Substitutions in a nanobody against a HicB family antitoxin

The target is a type II toxin-antitoxin system HicB family antitoxin from Chloroflexota, or possibly one domain of it: MEQTFEATIEKRDKWYIGWVDAVPGAFSQGKTIKEVEENLKEAVQLILESQRELRDKGTGGEIVKRKIQVQV

The starting binder is a 124-residue nanobody: QVQLQESGGGLVQPGGSLRLSCAASGFTLDDAIMSWVRQAPGEGREWVSDIHPWDDFTFYADSVKGRFTIARDNVKNTLYLLMDSLKSDDTAVYYCARHKKGVIVRMGSGFAHWGQGTQVTVSS

Computed backbone of the complex, before any changes:
């Protein structure tokens, strides 16, 4: 299943750095915008796969949803 | 064949200093994103610091900012972690790790290669 994410890419002198605001922790680096985009796809996949693995371990249990307040 | 070998760990008193080394072979450090990652007894791995290629930009976890310095020597192909003002909470096995090319994910699957680790113990 494909999903579309908005990437932010910044030029840093002779190279680029990229990230996706919707996926905290996914960053990439490269010499061209295309390279940064390719690497960012892998970074996002790694973060999302790790999150899904945790969720898949909890099958069959009771689900409770709560709102929490966090000082930022 | 990529290899990373850490050294320089040991026992040190609180407030003391240590320099960790990571000898790299099979690739050159000037083309890689390199990290130090630590693991305290009974805990998961905690990212400590990155050094990036080209401009040598460095990043640090909040818990070590101002106390630790990451550096590299491209001639010796060796990565360093200079640790000052050590605290008991810094006790851990310290690993040198190479990121997957261009991928800045500071979790285990974001790293392509790991060293064997070197033990740092901060105790009086």
């Amino acid at each position: 299943m494909e999903q579309t994410f908005e990437a932010t890419i910044e030029k840093r002198d002779k190279w680029y750095i990229g990230w996706v605001d919707a996926v905290p922790g996914a960053f990439s680096q490269g010499k061209t915008i295309k390279e940064v985009e390719e690497n960012l796809k892998e970074a996002v996949q790694l973060i999302l796969e790790s999150q899904r693995e945790l969720r898949d371990k909890g099958t069959g249990g009771e689900i409770v949803k709560r709102k929490i307040q966090v000082q930022v | 064949q990529v290899q990373l070998q850490e050294s320089g760990g040991g026992l040190v008193q609180p407030g003391g200093s240590l320099r960790l080394s990571c000898a790299a072979s099979g690739f050159t450090l000037d083309d890689a994103i390199m990290s130090w990652v630590r693991q305290a007894p009974g805990e998961g791995r905690e990212w400590v610091s990155d050094i990036h290629p080209w401009d040598d930009f460095t990043f640090y976890a909040d818990s070590v900012k101002g106390r630790f310095t990451i550096a590299r020597d491209n001639v010796k192909n060796t990565l360093y972690l200079l640790m000052d003002s050590l605290k008991s909470d810094d006790t851990a096995v310290y690993y040198c790790a190479r990121h997957k090319k261009g991928v800045i994910v500071r979790m285990g699957s974001g790293f392509a290669h790991w060293g064997q680790g070197t033990q740092v113990t901060v105790s009086s």

The site spans target strands, which carry R12, W15, I17 and F27 to G30, and a helical surface with N39, E42, A43, L46, I47 and S50. The nanobody's CDR2 loop faces the strands, while CDR3 reaches both surfaces. Numbering runs sequentially along each chain and follows no antibody scheme.

All structures and effects on binding here come from a structure prediction model, not from experiments. Each mutant is built from and compared with the reference, the best design so far, which is initially the starting nanobody.

Problem: What do D55T in CDR2 and G102L in CDR3 do together?

Solution: The mutant is far less likely to bind, by the model. In the reference, D55 hydrogen-bonds to target W15, and G102 pairs backbone to backbone with target Q29. The mutant cannot be placed reliably on the target. Leucine may crowd that pairing, though either substitution could be responsible.

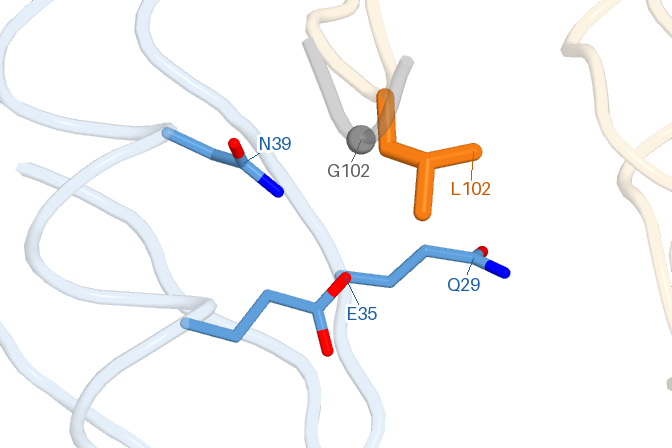
G102L is shown with the old residue in gray, the new one in orange, and target Q29, E35 and N39 in blue. The close-ups each come from a single predicted structure, whose polar contacts are dashed; the text counts only contacts that most of the models share.

Problem: How does I33L in CDR1 fare with V105T and S109D in CDR3?

Solution: Predicted binding becomes much less likely. I33 originally rests against target Q29, V105 against target A43 and I47, and S109 grazes target L46. No dependable complex emerges, but adding a hydroxyl and a charge beside a nonpolar helix face is a plausible cost.

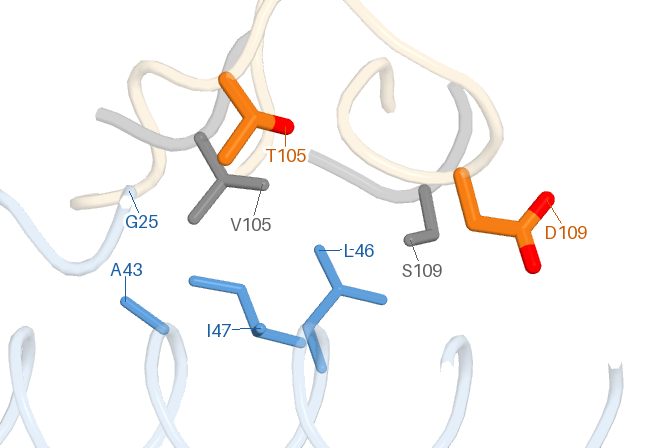
V105T and S109D appear with target G25, A43, L46 and I47.

Problem: What about D55Y in CDR2 with K101Y and V103Q in CDR3?

Solution: The model finds this mutant far less likely to bind. The reference has D55 against target W15, K101 brushing target E35 and N39, and V103 against target E42 and A43. The new contacts are uncertain, so the effects of two bulky rings and a polar glutamine cannot be separated.

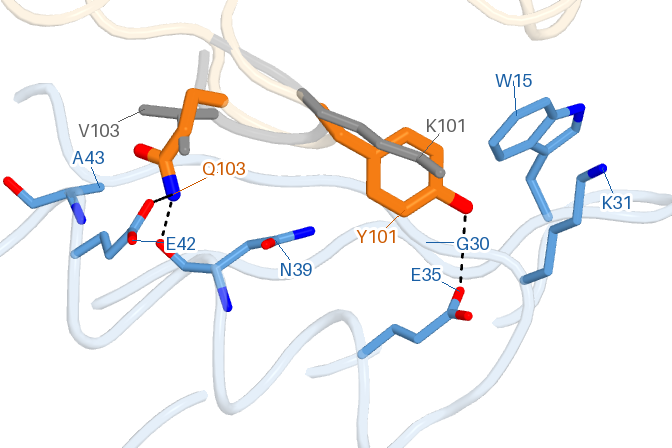
V103Q and K101Y appear with target W15, G30, K31, E35, N39, E42 and A43.

Problem: What happens with W54V alone in CDR2?

Solution: Binding is less likely, by the model. The tryptophan spreads over target W15, Q29, G30 and K31. A short, branched valine presumably cannot cover that surface, although the mutant's position is too uncertain to confirm this.

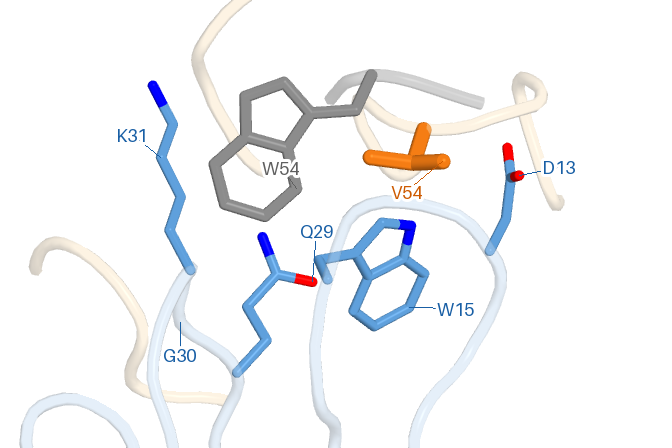
W54V is shown with target D13, W15, Q29, G30 and K31.

Problem: How does V105Q in CDR3 compare?

Solution: The predicted chance of binding falls sharply. Valine supplies a compact hydrocarbon surface to target A43 and I47, whereas glutamine yields no trustworthy arrangement. Together with the earlier threonine mutant, this suggests that the patch disfavors polar groups.

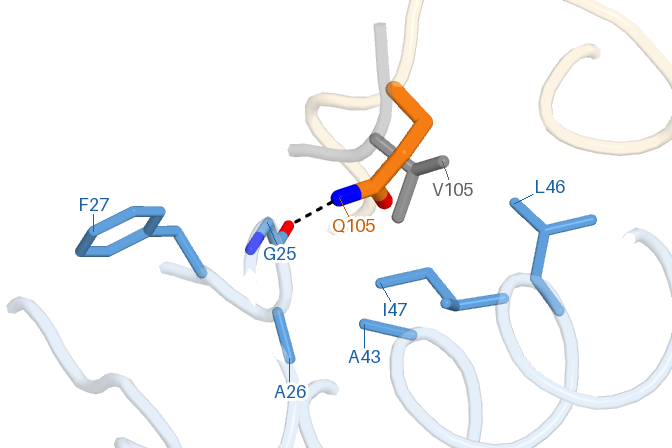
V105Q is shown with target G25, A26, F27, A43, L46 and I47.

Problem: What follows from H52A in CDR2 plus V103L in CDR3?

Solution: This pair is predicted to be less likely to bind. H52 only skims target Q29, while V103 sits against target E42 and A43. The mutant's placement is unresolved. Leucine preserves nonpolar character, so shape may matter at 103, but the lost histidine could also contribute.

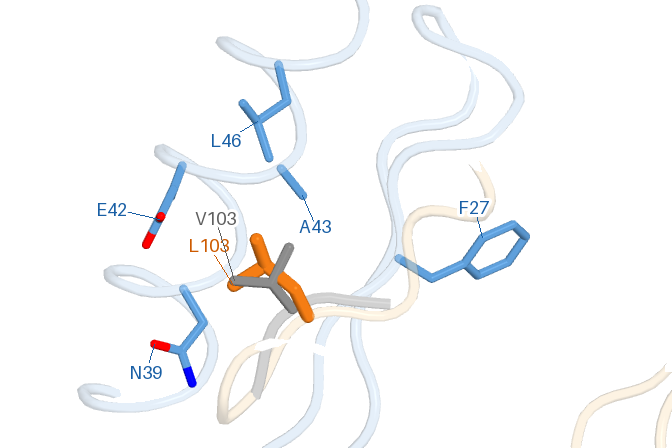
V103L is shown with target F27, N39, E42, A43 and L46.

Problem: And F57L in CDR2 with I104M in CDR3?

Solution: The model rates binding as less likely. In the reference, F57 lightly meets target R12 and W15. I104 forms a backbone hydrogen bond with target F27 and lies along target F27, S28 and Q29. Flexible methionine may support this strand pairing less well, but there is no reliable structure to check, and F57L may share the cost.

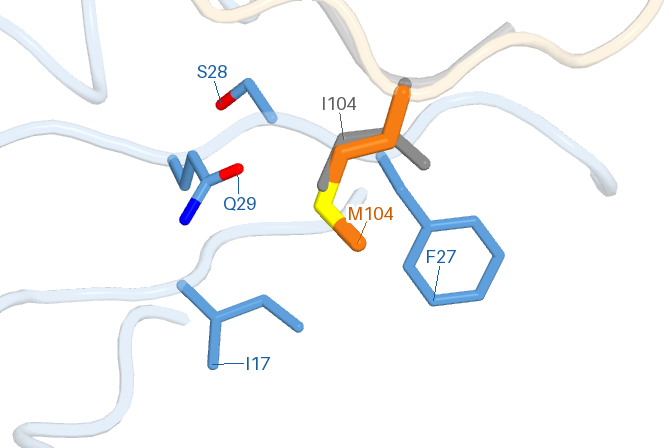
I104M is shown with target I17, F27, S28 and Q29.

Problem: What does I104Y do by itself?

Solution: It leaves the nanobody far less likely to bind, according to the model. Isoleucine's fit along target F27 to Q29 gives way to an uncertain placement. Side chains that branch next to the backbone favor extended strands, and tyrosine both lacks that branch and may be too bulky here.

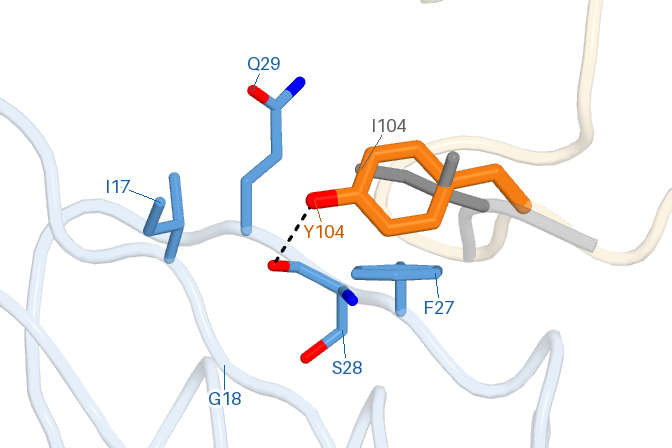
I104Y is shown with target I17, G18, F27, S28 and Q29.

Problem: What is the effect of M107I in CDR3?

Solution: The mutant is far more likely to bind, by the model, and becomes the reference. Methionine grazes target I47 and S50, and isoleucine adds an equally light touch on target L46. So small a contact change hardly explains the gain, though a less flexible nonpolar side chain may steady the loop.

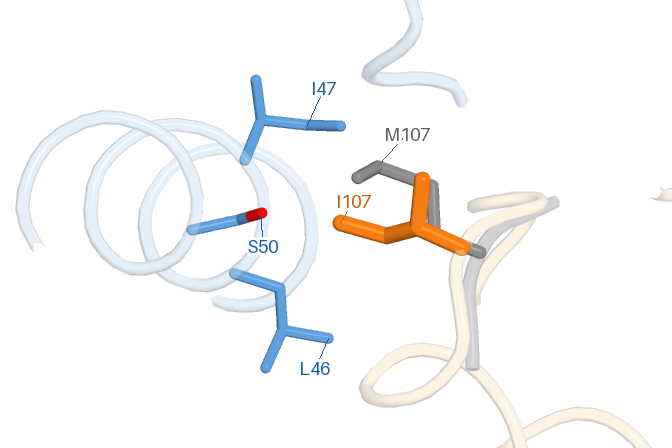
M107I is shown with target L46, I47 and S50.

Problem: How does this reference respond to G102A in CDR3?

Solution: Modelled binding becomes far less likely. Glycine makes the backbone hydrogen bond to target Q29, and adding just a methyl group leaves no convincing complex. The position may need glycine's small size or the unusual backbone angles it can adopt.

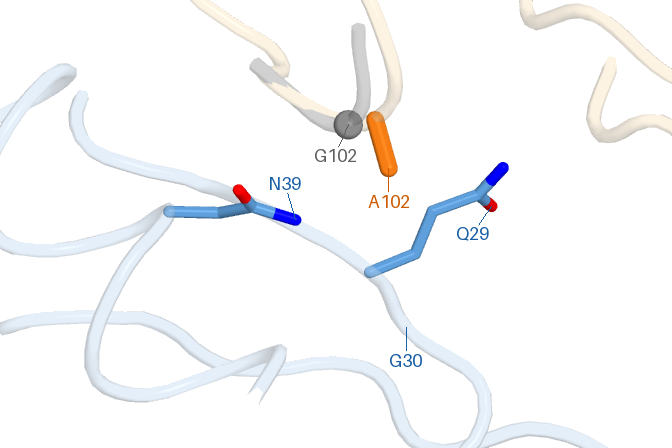
G102A is shown with target Q29, G30 and N39.

Problem: What comes of P53A and W54G in CDR2 with S109P in CDR3?

Solution: The model judges this mutant more likely to bind, and all three substitutions enter the reference. Where P53 leaned on target Q29, A53 hydrogen-bonds to it through the backbone and rests against target W15. Unlike proline, alanine has a backbone NH to offer. P109 presses on target L46, which serine only brushed, and D55 gains a hydrogen bond to target Q29.

These gains may outweigh the losses: G54 keeps only a trace of tryptophan's contact with target W15 and none with target K31, and I33 stops packing against target Q29. No single substitution can take the credit.

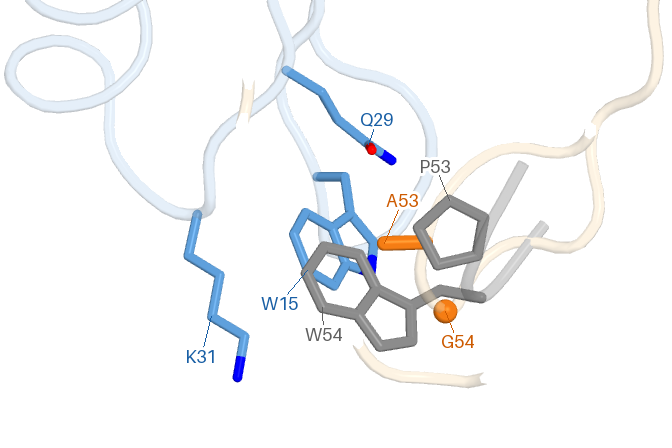
W54G and P53A appear with target W15, Q29 and K31.

Problem: What if H52F in CDR2 joins G102E and I107T in CDR3?

Solution: The computed likelihood of binding drops steeply. The reference has light contacts from H52 to target I17 and Q29, and from I107 to target I47 and S50, while the mutant's contacts cannot be established. Losing the glycine that pairs with target Q29 is a likely cause, given G102A, though the other substitutions may add to it.

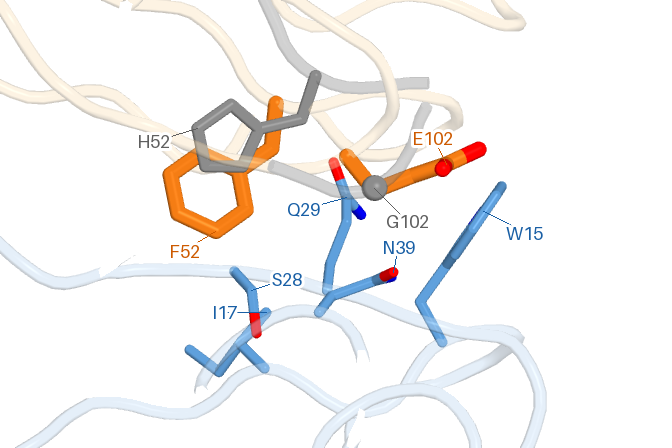
G102E and H52F appear with target W15, I17, S28, Q29 and N39.

Problem: How does A53R in CDR2 fare with I104V and R106S in CDR3?

Solution: This combination is much less likely to bind, by the model. R53 retains alanine's contacts and adds hydrogen bonds to target Q29, V104 preserves the contacts with target F27 and S28, and neither residue at 106 steadily touches the target. K100 gains a salt bridge to target E42 and V103 reaches target N39, while D55 loses its bond to target Q29. These contacts do not explain the large drop.

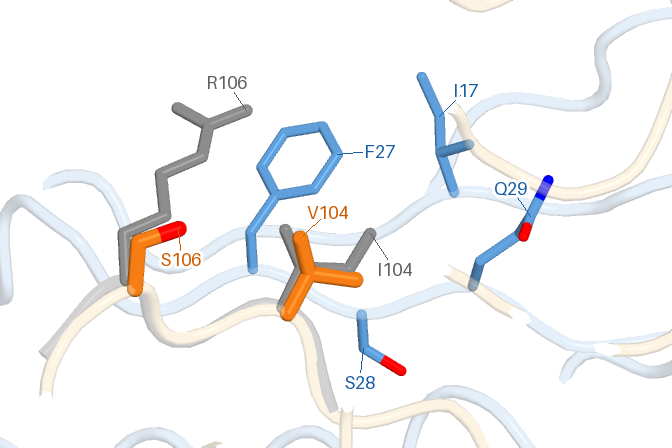
I104V and R106S appear with target I17, F27, S28 and Q29.

Problem: What about D55L in CDR2 with V103F and I104R in CDR3?

Solution: Binding is predicted to be far less likely. L55 trades a hydrogen bond to target Q29 for packing against target R12 and W15. F103 extends valine's contacts to target S28, N39 and L46, and R104 still pairs with target F27 but loses target S28. Binder H52 and F57 now meet target F27, with F57 exchanging target R12 for I17. The larger side chains may distort the fit even as they touch more surface.

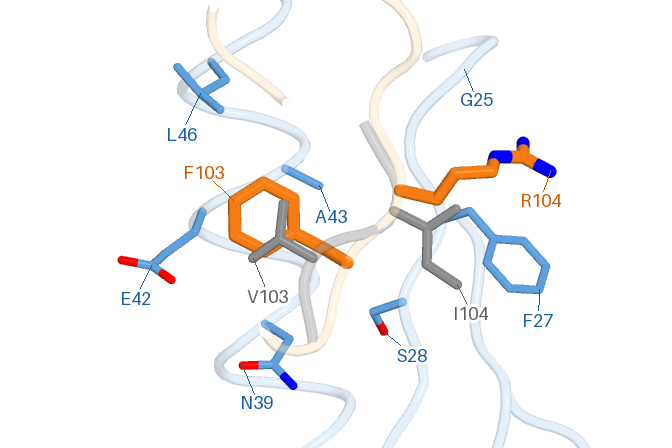
V103F and I104R appear with target G25, F27, S28, N39, E42, A43 and L46.

Problem: What do I104Y and I107L do together in CDR3?

Solution: They make binding far less likely in the model. The reference isoleucines meet target F27 and S28 from position 104 and, lightly, target I47 and S50 from 107. The mutant finds no clear seat. I104Y alone was already costly, so this says little about leucine at 107.

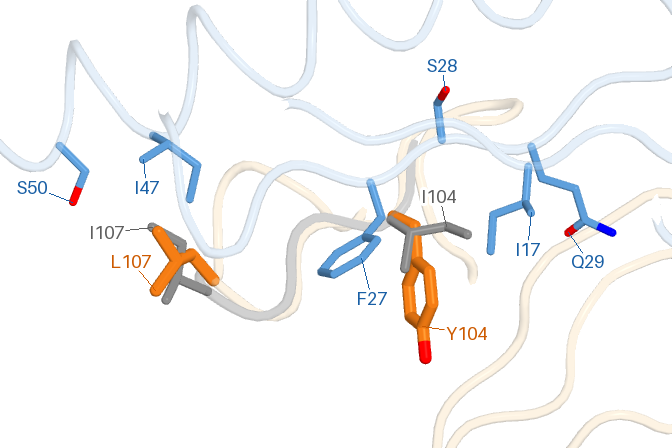
I104Y and I107L appear with target I17, F27, S28, Q29, I47 and S50.

Problem: What happens with H52L and G54W in CDR2?

Solution: By the model, this mutant is more likely to bind, and it becomes the reference. Histidine only skimmed target I17 and Q29, whereas L52 settles against target W15 and Q29. The restored W54 covers target W15, Q29, G30 and K31, far beyond glycine's reach. D55 switches its hydrogen bond from target Q29 to W15, and F57 gains packing on that ring as A53 loses it. Fuller enclosure of target W15 may explain the pair's benefit.

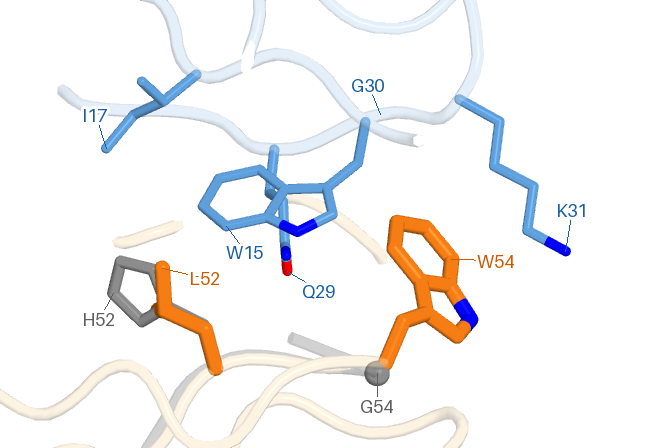
G54W and H52L appear with target W15, I17, Q29, G30 and K31.

Problem: How does W54Y in CDR2 compare?

Solution: The mutant is about as likely to bind, by the model, so the reference keeps W54. Tyrosine holds on to target W15, Q29 and K31 but not G30, while binder I33 regains target Q29. Either aromatic ring seems broad enough for this surface.

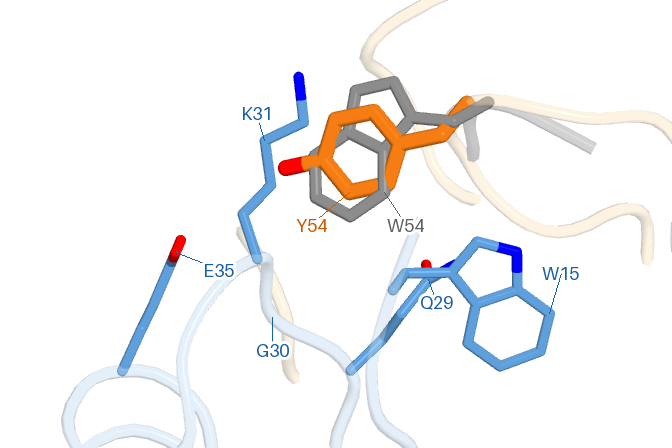
W54Y is shown with target W15, Q29, G30, K31 and E35.

Problem: What is the effect of G102N in CDR3?

Solution: The model makes binding far less likely. Asparagine keeps the backbone hydrogen bond to target Q29 and even packs against it, so the contacts do not account for the result. Strain or crowding from a side chain would fit every replacement tried at 102.

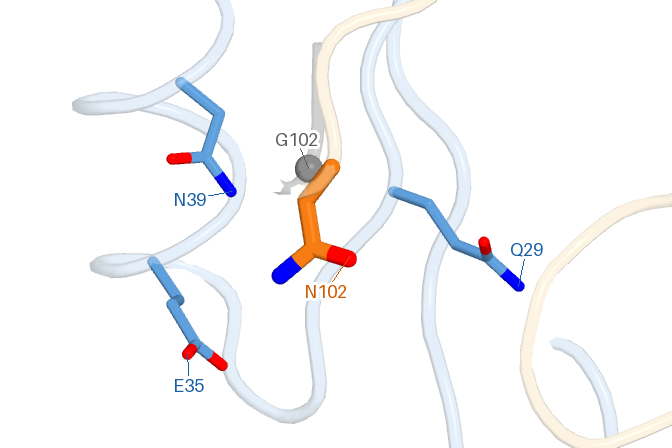
G102N is shown with target Q29, E35 and N39.

Problem: What does L52V do in CDR2?

Solution: The predicted likelihood of binding is essentially unchanged, and the reference keeps L52. Valine meets target W15 and Q29 just as leucine does, suggesting that either branched nonpolar side chain serves.

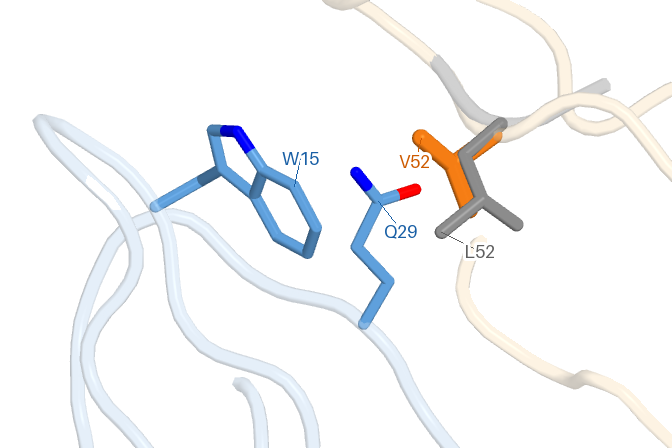
L52V is shown with target W15 and Q29.

The best design overall carries H52L, P53A, M107I and S109P, with W54 removed and then restored. Its interface is confidently predicted, and the model finds it far more likely to bind than the start.

Its sequence is: QVQLQESGGGLVQPGGSLRLSCAASGFTLDDAIMSWVRQAPGEGREWVSDILAWDDFTFYADSVKGRFTIARDNVKNTLYLLMDSLKSDDTAVYYCARHKKGVIVRIGPGFAHWGQGTQVTVSS

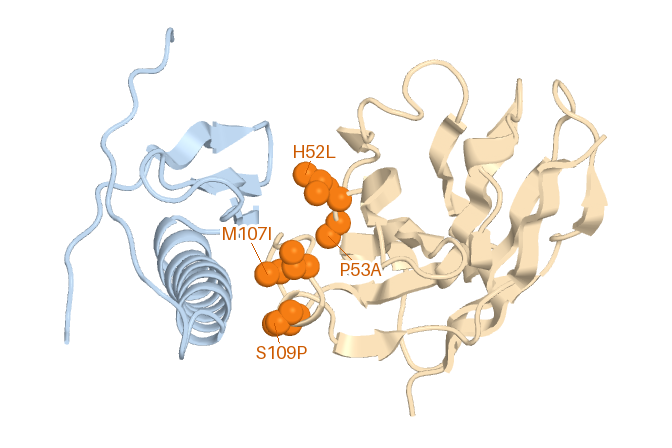
The whole final complex shows the target in pale blue and the binder in pale orange, with side chains that differ from the start as orange spheres.

For this target, the predictions favor a CDR3 that pairs with the target strand, through backbone hydrogen bonds from G102 to target Q29 and from I104 to target F27. They prefer glycine at 102, isoleucine at 104, and compact valines at 103 and 105 against target E42, A43 and I47. Isoleucine at 107, beside the target helix, gives the only gain traced to a single substitution.

In CDR2, they favor close packing around target W15 and Q29, with leucine or valine at 52 and tryptophan or tyrosine at 54, supported by D55's hydrogen bond and F57's ring. Alanine at 53 and, in CDR3, proline at 109 also belong to the preferred design, though their evidence comes from a combined mutant.

The predictions argue against a side chain at 102, tyrosine at 104, glutamine at 105 and valine at 54, and more tentatively against larger residues at 103. Extra contacts alone are a poor guide, since several mutants add them and still come out far less likely to bind in the model.